# Nanobody mutations against Immunity protein 50

The target was Immunity protein 50 from Enterobacterales.

Target sequence: MDSSDKMIFWNELDGAALLNRVFSEPVKISHVELFDFSVNRNGPSVIVSFDLIDQLPDKAPPKWGEFNRCRCGINCGGVDELEINGISTRLNALVIISSIDGTNYVRFLSEKFKLSLKCKHIQFMGPSVYLDG

Starting nanobody, numbered sequentially along the chain: QVQLQESGGGLVQPGGSLRLSCAASGSGLKILLMGWYRQAPGKQREQVATIDIDLIPDYADSVKGRFTISRDNAKNTVYLQMNSLKPEDTAVYYCNAHSITRDDGLGESWGQGTQVTVSS

Structure prediction before any mutation:
Amino acid sequence: MDSSDKMIFWNELDGAALLNRVFSEPVKISHVELFDFSVNRNGPSVIVSFDLIDQLPDKAPPKWGEFNRCRCGINCGGVDELEINGISTRLNALVIISSIDGTNYVRFLSEKFKLSLKCKHIQFMGPSVYLDG
Amino acid sequence: QVQLQESGGGLVQPGGSLRLSCAASGSGLKILLMGWYRQAPGKQREQVATIDIDLIPDYADSVKGRFTISRDNAKNTVYLQMNSLKPEDTAVYYCNAHSITRDDGLGESWGQGTQVTVSS
Repeated sequence: MDSSDKMIFWNELDGAALLNRVFSEPVKISHVELFDFSVNRNGPSVIVSFDLIDQLPDKAPPKWGEFNRCRCGINCGGVDELEINGISTRLNALVIISSIDGTNYVRFLSEKFKLSLKCKHIQFMGPSVYLDG
Repeated sequence: QVQLQESGGGLVQPGGSLRLSCAASGSGLKILLMGWYRQAPGKQREQVATIDIDLIPDYADSVKGRFTISRDNAKNTVYLQMNSLKPEDTAVYYCNAHSITRDDGLGESWGQGTQVTVSS
């Protein structure tokens, strides 16, 4: 019903049905390894893709095969403010998502990189899995 | 590694106040987020309040208006001012911190907990 301003689990976002099926427990919004982000001025929208750190599907279908990485993303629509500080090729980050009065505040915080945005809606993307290395 | 040391718990009457403190220690670290969680007997641990490195707080609905979180970045210390305490606030309160090293190492640390008991 009434929750805190801060979102706790990725499962709370629209589009998390597959996430609900392949993880036995709710997946905490916390540490990620950033993979890519893109900005579409015409949306305006921002898509961020990342791997979950230390969280892998434990109810994956057998056809998914062997994996050690779990790729997720969020599609942030109706973006009003966007701030990007720093640039790096690979970044571990803490994710904080808050919802206040129908506005979503999404932040990715790292040592040398910060991405902050405000948006009207967030769609969860994924999960998918792959084997790295 | 971040080490967390809580203090300030105790026994207090309903309507009373307590102030919790948690100091984070460790070298070469940036503390991205600090906060307080609590766990009552037989219940799951729940978030009470957090505050990030930019001093942006977040509160559970059950404590809004009664609790205030604050943070001293120079001392890597977080405080929880708890006013208008109720019996349902009785719990072990745990400090939590998310940190990052200069070589991109993320970590999450928990304190050992401090008991808060609100009883007449």

All structures and binding effects below are model predictions, and experiments might show something different.

1. Leu29Ser + Tyr59His was predicted to bind better than the starting design. Position 29, in CDR1, had no lasting contact with the target as either residue. In CDR2, Tyr59 had only grazed the target's Ser4 and Asp5, and histidine lost even that. The contacts did not explain the gain. Both mutations were carried forward, and this variant became the reference.

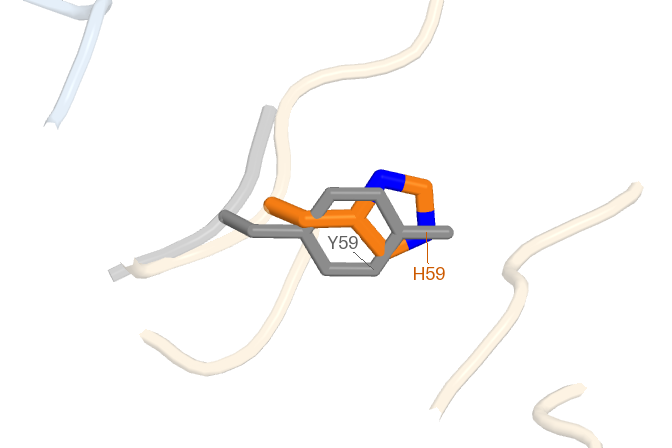
Tyr59His, with the old side chain gray and the new one orange; target residues, blue in close-ups, are too distant to appear here. These views use one predicted model apiece and draw its polar contacts as dashes; the text counts only contacts that most of the models share.

2. For Leu33Tyr + Leu106Phe, the predicted effect was strongly negative. In the reference, Leu33 of CDR1 rested against the target's Leu94 and Ile96, and Leu106 of CDR3 against its His31, Asn92 and Ala93. The variant could not be placed reliably on the target. Aromatic rings may have been too bulky for one or both sites.

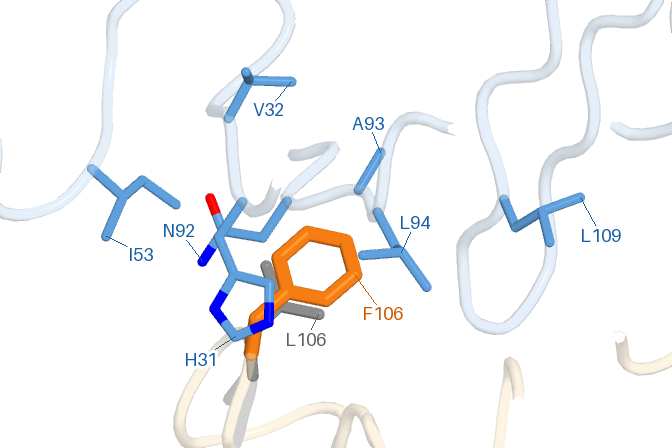
Leu106Phe laid onto the reference pose, near the target's His31, Asn92, Ala93 and Leu94.

3. With Ile100Asn + Gly107Thr, both in CDR3, predicted affinity decreased. Ile100 had lain against the target's Ser110 and Glu111; asparagine left Ser110 and hydrogen-bonded to the Glu111 backbone, while the binder's Lys30 lost its own bond to that backbone. Thr107, like glycine, only brushed the target's His31. The binder's Asp104 gained a salt bridge to target Lys112 but lost a backbone hydrogen bond with Asn92. The new polar contacts apparently did not repay those lost.

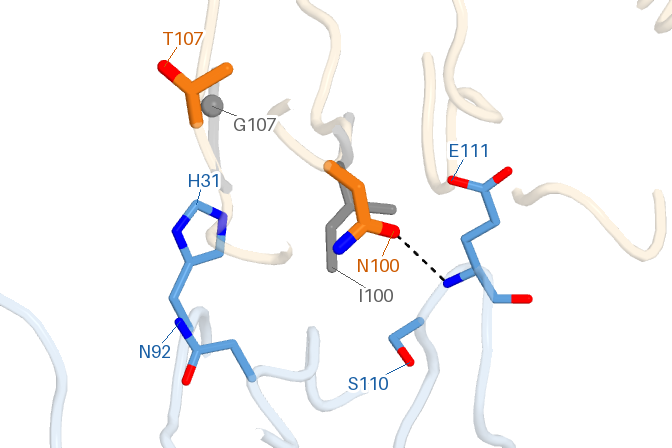
Ile100Asn + Gly107Thr with the target's His31, Asn92, Ser110 and Glu111.

4. Lys30Val + Leu33Glu, in CDR1, was expected to reduce affinity sharply. Valine still touched the target's Glu111 but lacked the lysine's hydrogen bond to its backbone. Glu33 formed a salt bridge with target Lys6, giving up the leucine's contacts with Leu94 and Ile96. The binder's Ile100 also left target Ser110 and Glu111. A charge pair was probably a poor substitute for covering a hydrophobic patch, though either mutation could have contributed.

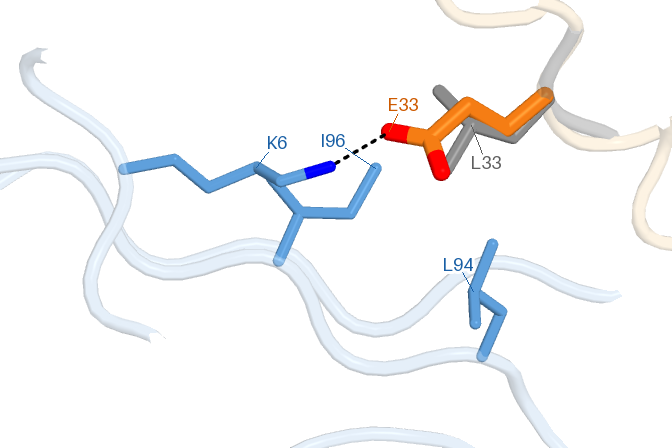
Leu33Glu with the target's Lys6, Leu94 and Ile96.

5. Leu32Val + Leu33Met was predicted to be very damaging. Leu32 of CDR1 had sat against the target's Leu94 and Leu109, continuing the nonpolar contact made by Leu33. No dependable binding arrangement emerged for the variant. Since valine is shorter than leucine and methionine is longer and more flexible, this patch seemed to require the right shape as well as hydrophobicity.

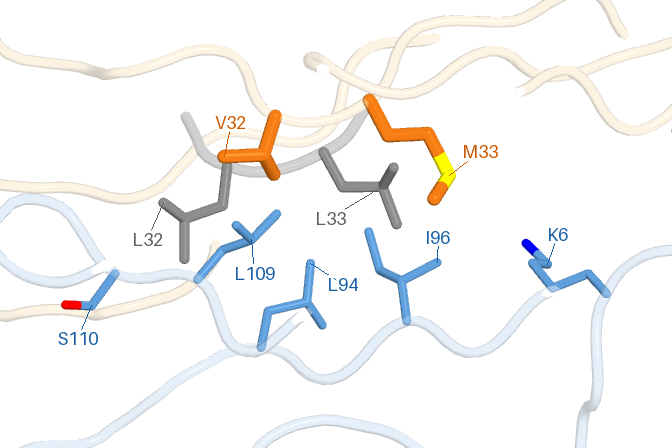
Leu32Val + Leu33Met with the target's Lys6, Leu94, Ile96, Leu109 and Ser110.

6. Leu32Tyr + His98Ser was predicted to bind much worse. His98, in CDR3, had hydrogen-bonded to the target's His31 and leaned against both it and Leu94. The variant's position on the target was uncertain. Serine may have been too short to do the histidine's work, and tyrosine too large for the space beside target Leu94 and Leu109.

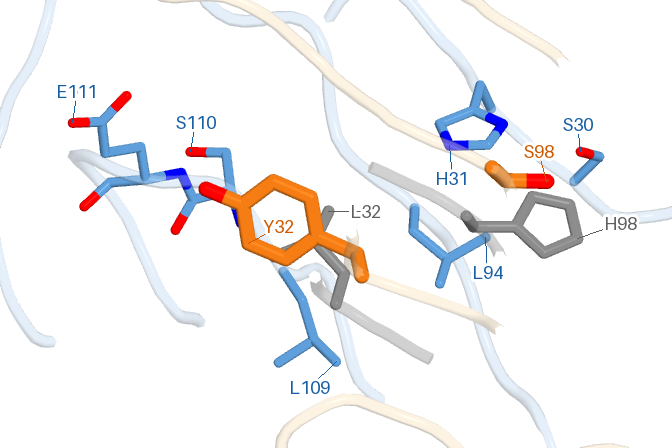
Leu32Tyr + His98Ser with the target's His31, Leu94 and Leu109.

7. Asp52Arg + Leu106Gln had a strongly negative predicted effect. Asp52 of CDR2 had formed a salt bridge with the target's Arg107, so arginine would bring like charges together. Glutamine would put a polar amide where Leu106 had met target His31, Asn92 and Ala93. Both explanations remained inferences, because the variant had no trustworthy modelled complex.

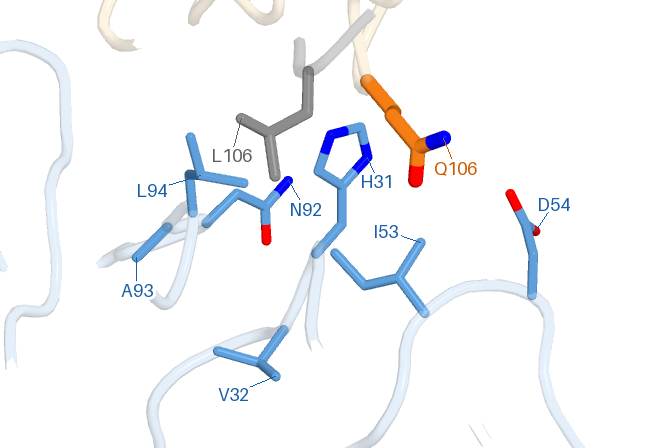
Leu106Gln laid onto the reference pose, near the target's His31, Asn92 and Ala93.

8. Predicted affinity fell steeply with Asp54Asn + Leu106Tyr. In CDR2, Asp54 had made salt bridges with the target's Arg107 and Lys114, which a neutral amide cannot do. Tyr106 again brought a ring to the leucine's site beside target Asn92 and Ala93. With no reliable placement and both positions changed, this result did not establish that the charge at 54 was needed.

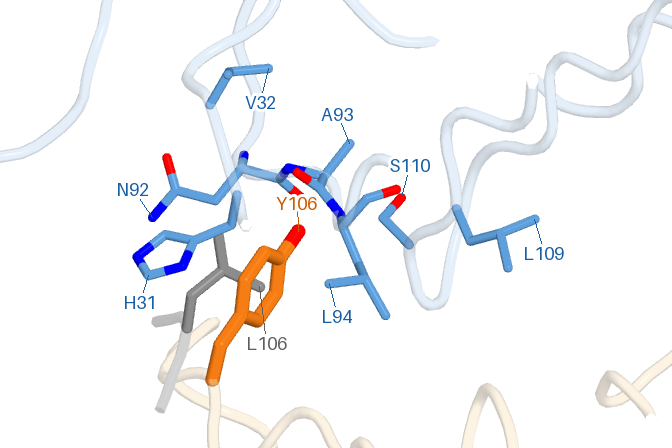
Leu106Tyr with the target's His31, Asn92, Ala93 and Leu94.

9. Gly107Asp + Glu108Asp was expected to reduce affinity greatly. Both CDR3 residues had been in marginal contact with the target's His31; Asp107 remained so, while the shorter Asp108 made no persistent contact. These small differences did not account for so large a loss.

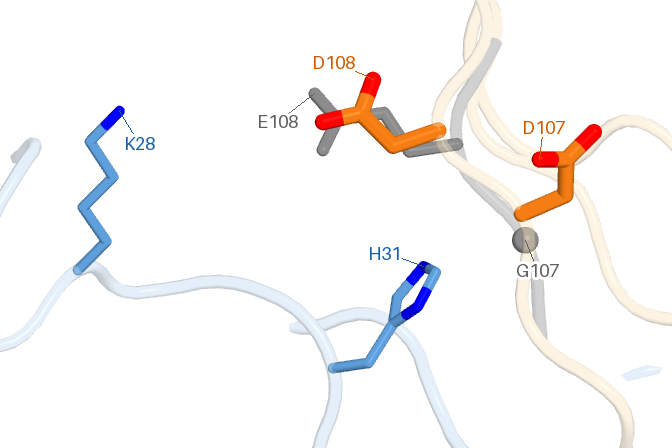
Gly107Asp + Glu108Asp with the target's Lys28 and His31.

10. His98Tyr + Leu106Tyr was predicted to be highly damaging. Both original CDR3 side chains had touched the target's His31, with His98 also hydrogen-bonding to it. The variant found no convincing place on the target. Larger rings could have crowded this shared site, although the earlier loss with Tyr106 left the role of Tyr98 unclear.

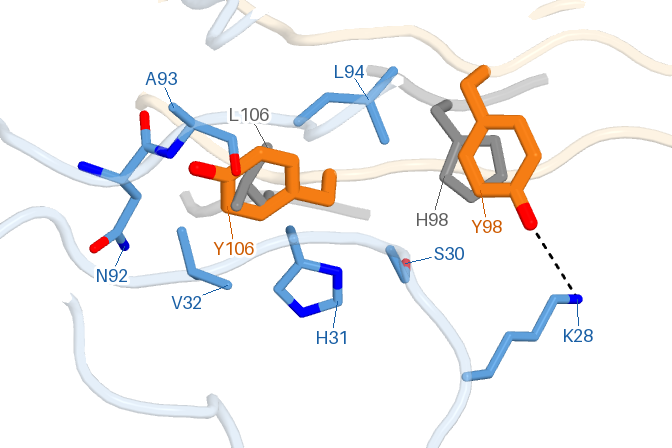
His98Tyr + Leu106Tyr with the target's His31, Asn92, Ala93 and Leu94.

11. For Thr101Ser + Leu106Gly, predicted affinity decreased greatly. Thr101 of CDR3 had only skimmed the target's Glu111, whereas glycine removed the whole side chain that had met target His31, Asn92 and Ala93. The modelled complex was unreliable. Losing the leucine was the likelier cause, suggesting that this site needed filling as well as being sensitive to bulk.

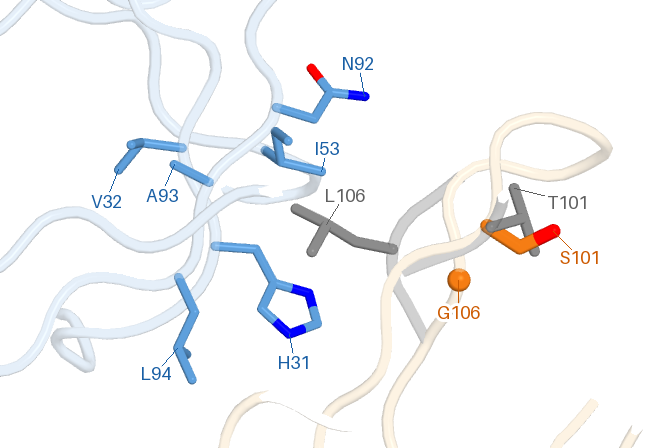
Thr101Ser + Leu106Gly laid onto the reference pose, near the target's His31, Asn92 and Ala93.

12. Asp54Tyr + Gly107Phe was predicted to bind better. Tyr54 gave up the salt bridges to the target's Arg107 and Lys114 and instead lay against Leu109 and Lys114. An aromatic ring can cover a leucine and the hydrocarbon part of a lysine, which may have been worth more than exposed charge pairs. Phe107 stayed at the fringe of target His31, so the contacts pointed to Tyr54, though neither mutation was tested alone. Elsewhere, the binder's Leu32, Gln47 and Asp52 gained contacts with target Ser110, Lys6 and Leu109, respectively, and its Asp58 lost a hydrogen bond to the Lys6 backbone. Both mutations were kept in the new reference.

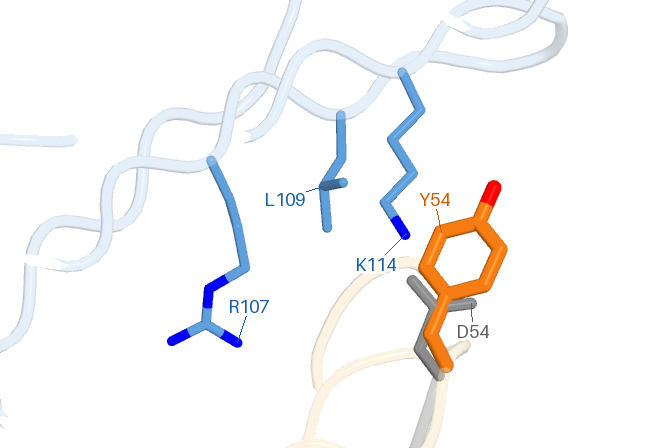
Asp54Tyr with the target's Arg107, Leu109 and Lys114.

13. The predicted effect of Ile100His + Leu106Thr was strongly negative. Histidine replaced the aliphatic contact with the target's Ser110 and Glu111, and threonine offered a shorter, more polar side chain to its His31, Asn92 and Ala93. The binding geometry became uncertain. This was consistent with both CDR3 sites preferring aliphatic residues, even beside polar target groups.

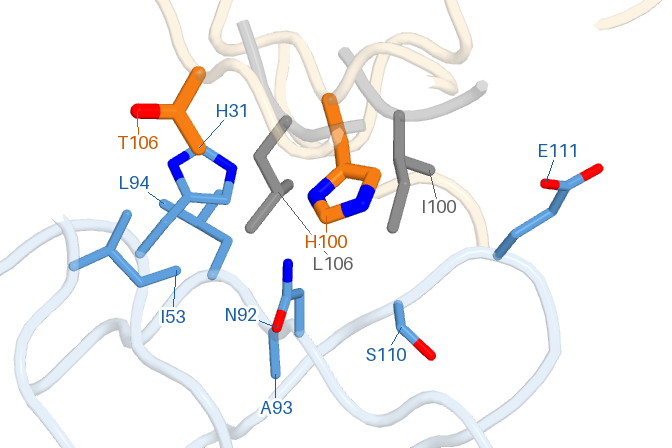
Ile100His + Leu106Thr with the target's His31, Asn92, Ala93, Ser110 and Glu111.

14. Leu33Ile + Asp103Tyr was predicted to bind far worse. Asp103 of CDR3 had made no regular contact with the target, while Leu33 had covered its Leu94 and Ile96. The variant could not be positioned with confidence. Isoleucine matches leucine in size but branches closer to the backbone, which may have spoiled the fit; an effect of Tyr103 on the loop was also possible.

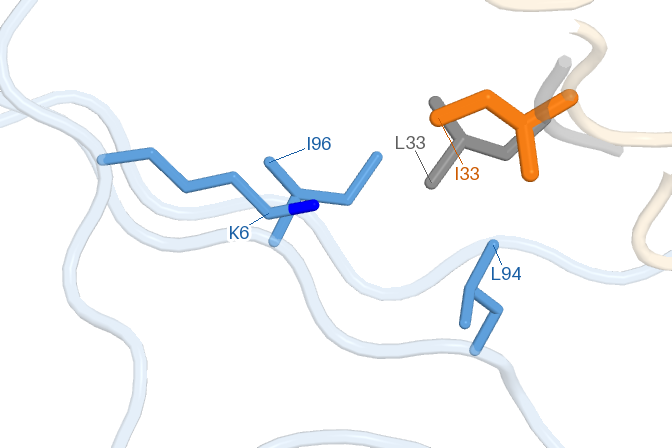
Leu33Ile with the target's Lys6, Leu94 and Ile96.

15. Tyr54Pro + Asp104Glu was expected to reduce affinity severely. Proline removed the ring that had met the target's Leu109 and Lys114, and would constrain the CDR2 backbone. In CDR3, Asp104 had touched target Arg90 and Asn92 and shared hydrogen bonds with Asn92 involving the backbone. Glutamate's extra length might have upset that geometry, but no credible complex was available to show it.

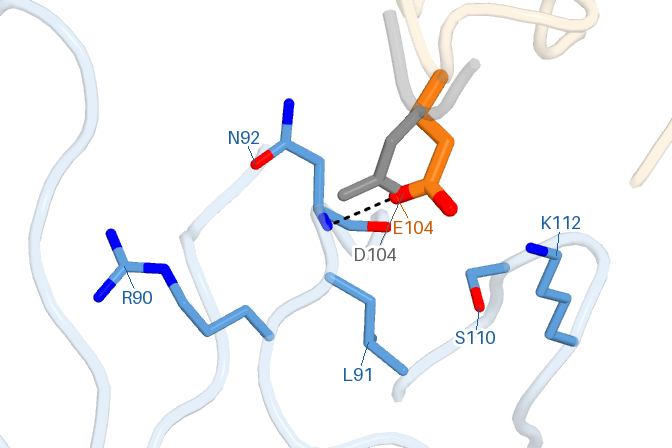
Asp104Glu with the target's Arg90, Asn92 and Lys112.

16. With Leu33Ile + Asp58Asn, predicted affinity dropped sharply. Asp58 of CDR2 had touched the target's Lys6, hydrogen-bonded to its Ser98 and formed a salt bridge with its Arg107. Asparagine could keep a hydrogen bond but not the charge pair. The variant's placement was again doubtful, and since Ile33 had already accompanied a large loss, the cost of Asn58 remained unknown.

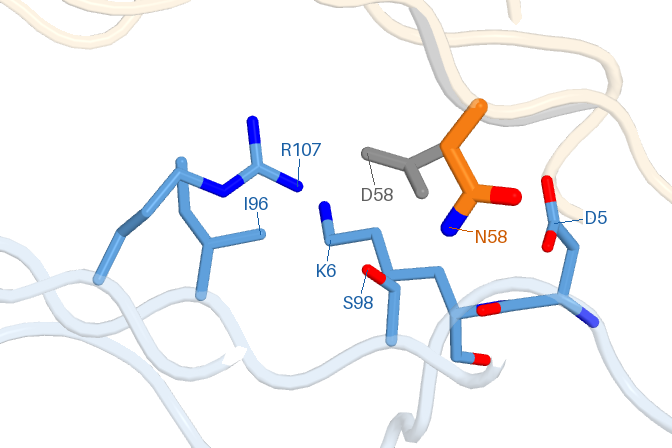
Asp58Asn laid onto the reference pose, near the target's Lys6, Ser98 and Arg107.

17. Thr101Lys + Asp103Ala was predicted to bind worse. Neither new side chain engaged the target consistently, and the originals had offered only Thr101's light touch on target Glu111. However, the binder's neighboring Asp104 lost its close fit against target Asn92 and a hydrogen bond to that residue's backbone. The mutations may have acted indirectly, through the shape of CDR3.

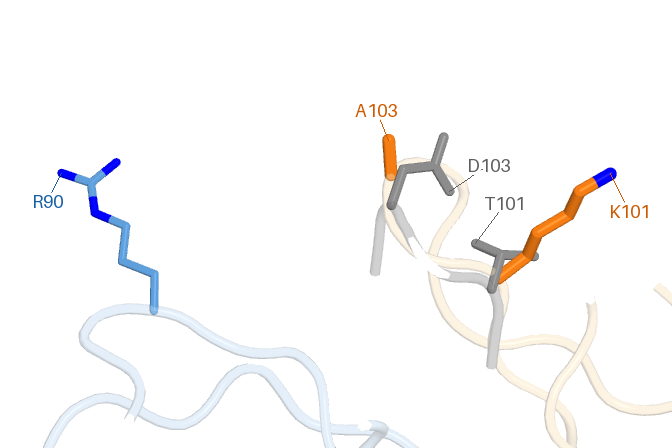
Thr101Lys + Asp103Ala with the target's Arg90.

18. Thr50Val + Ile100Asn was predicted to be very damaging. In CDR2, Val50 made fuller contact with the target's Lys6 than threonine had, but the framework's Gln47 lost its packing there. Asn100 stayed against target Ser110 and Glu111 and hydrogen-bonded to the Glu111 backbone. As in variant 3, the binder's Lys30 lost its bond to that backbone, suggesting that asparagine displaced an existing interaction.

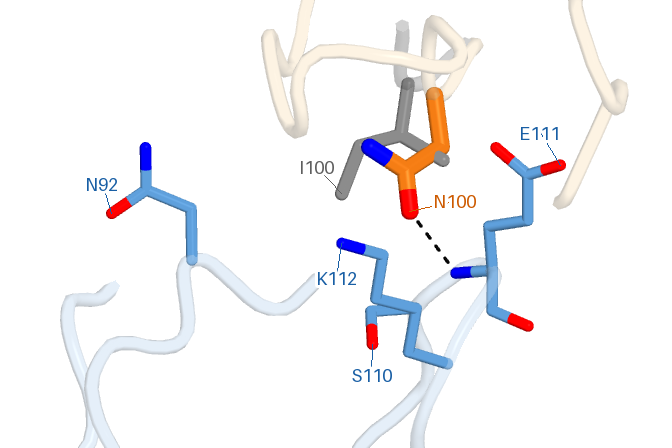
Ile100Asn with the target's Asn92, Ser110, Glu111 and Lys112.

The best design was variant 12, carrying Leu29Ser + Tyr59His + Asp54Tyr + Gly107Phe. It was predicted to bind far better than the start, with a confidently modelled interface.

Final sequence: QVQLQESGGGLVQPGGSLRLSCAASGSGSKILLMGWYRQAPGKQREQVATIDIYLIPDHADSVKGRFTISRDNAKNTVYLQMNSLKPEDTAVYYCNAHSITRDDGLFESWGQGTQVTVSS

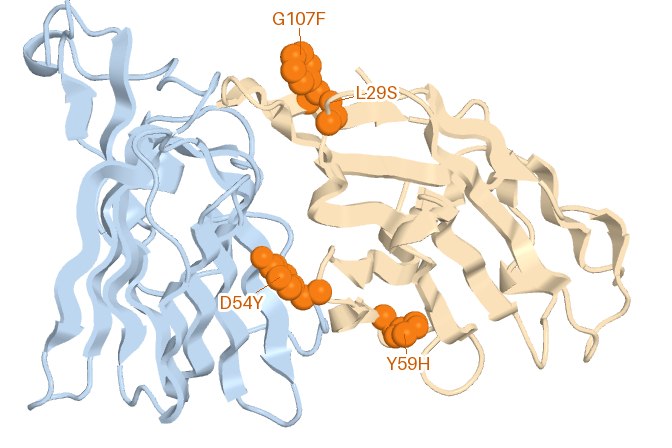
The final complex, with the target pale blue, the binder pale orange and side chains that differ from the start as orange spheres.

The predictions favored a closely fitted nonpolar center: binder leucines at 32 and 33 over the target's Leu94, Ile96 and Leu109, binder Leu106 against target His31, Asn92 and Ala93, and binder Ile100 against target Ser110 and Glu111. They also favored an aromatic Tyr54 beside target Leu109 and Lys114, at least in combination with Phe107.

Around that center, the preferred design kept the binder's acidic Asp52 and Asp58 facing target Arg107, with salt bridges from binder Lys64 to target Asp5 and from binder Glu108 to target Lys28. Hydrogen bonds joined the binder's Lys30, His98 and Asp104 to the target's Glu111, His31 and Asn92, respectively.

Because mutations came in pairs, these position-by-position preferences remained inferences. The predictions argued against changing the size or branching of the central leucines, trading nonpolar contacts for new polar ones, placing positive charge opposite target Arg107, and assuming that CDR3 residues with little target contact were free to vary.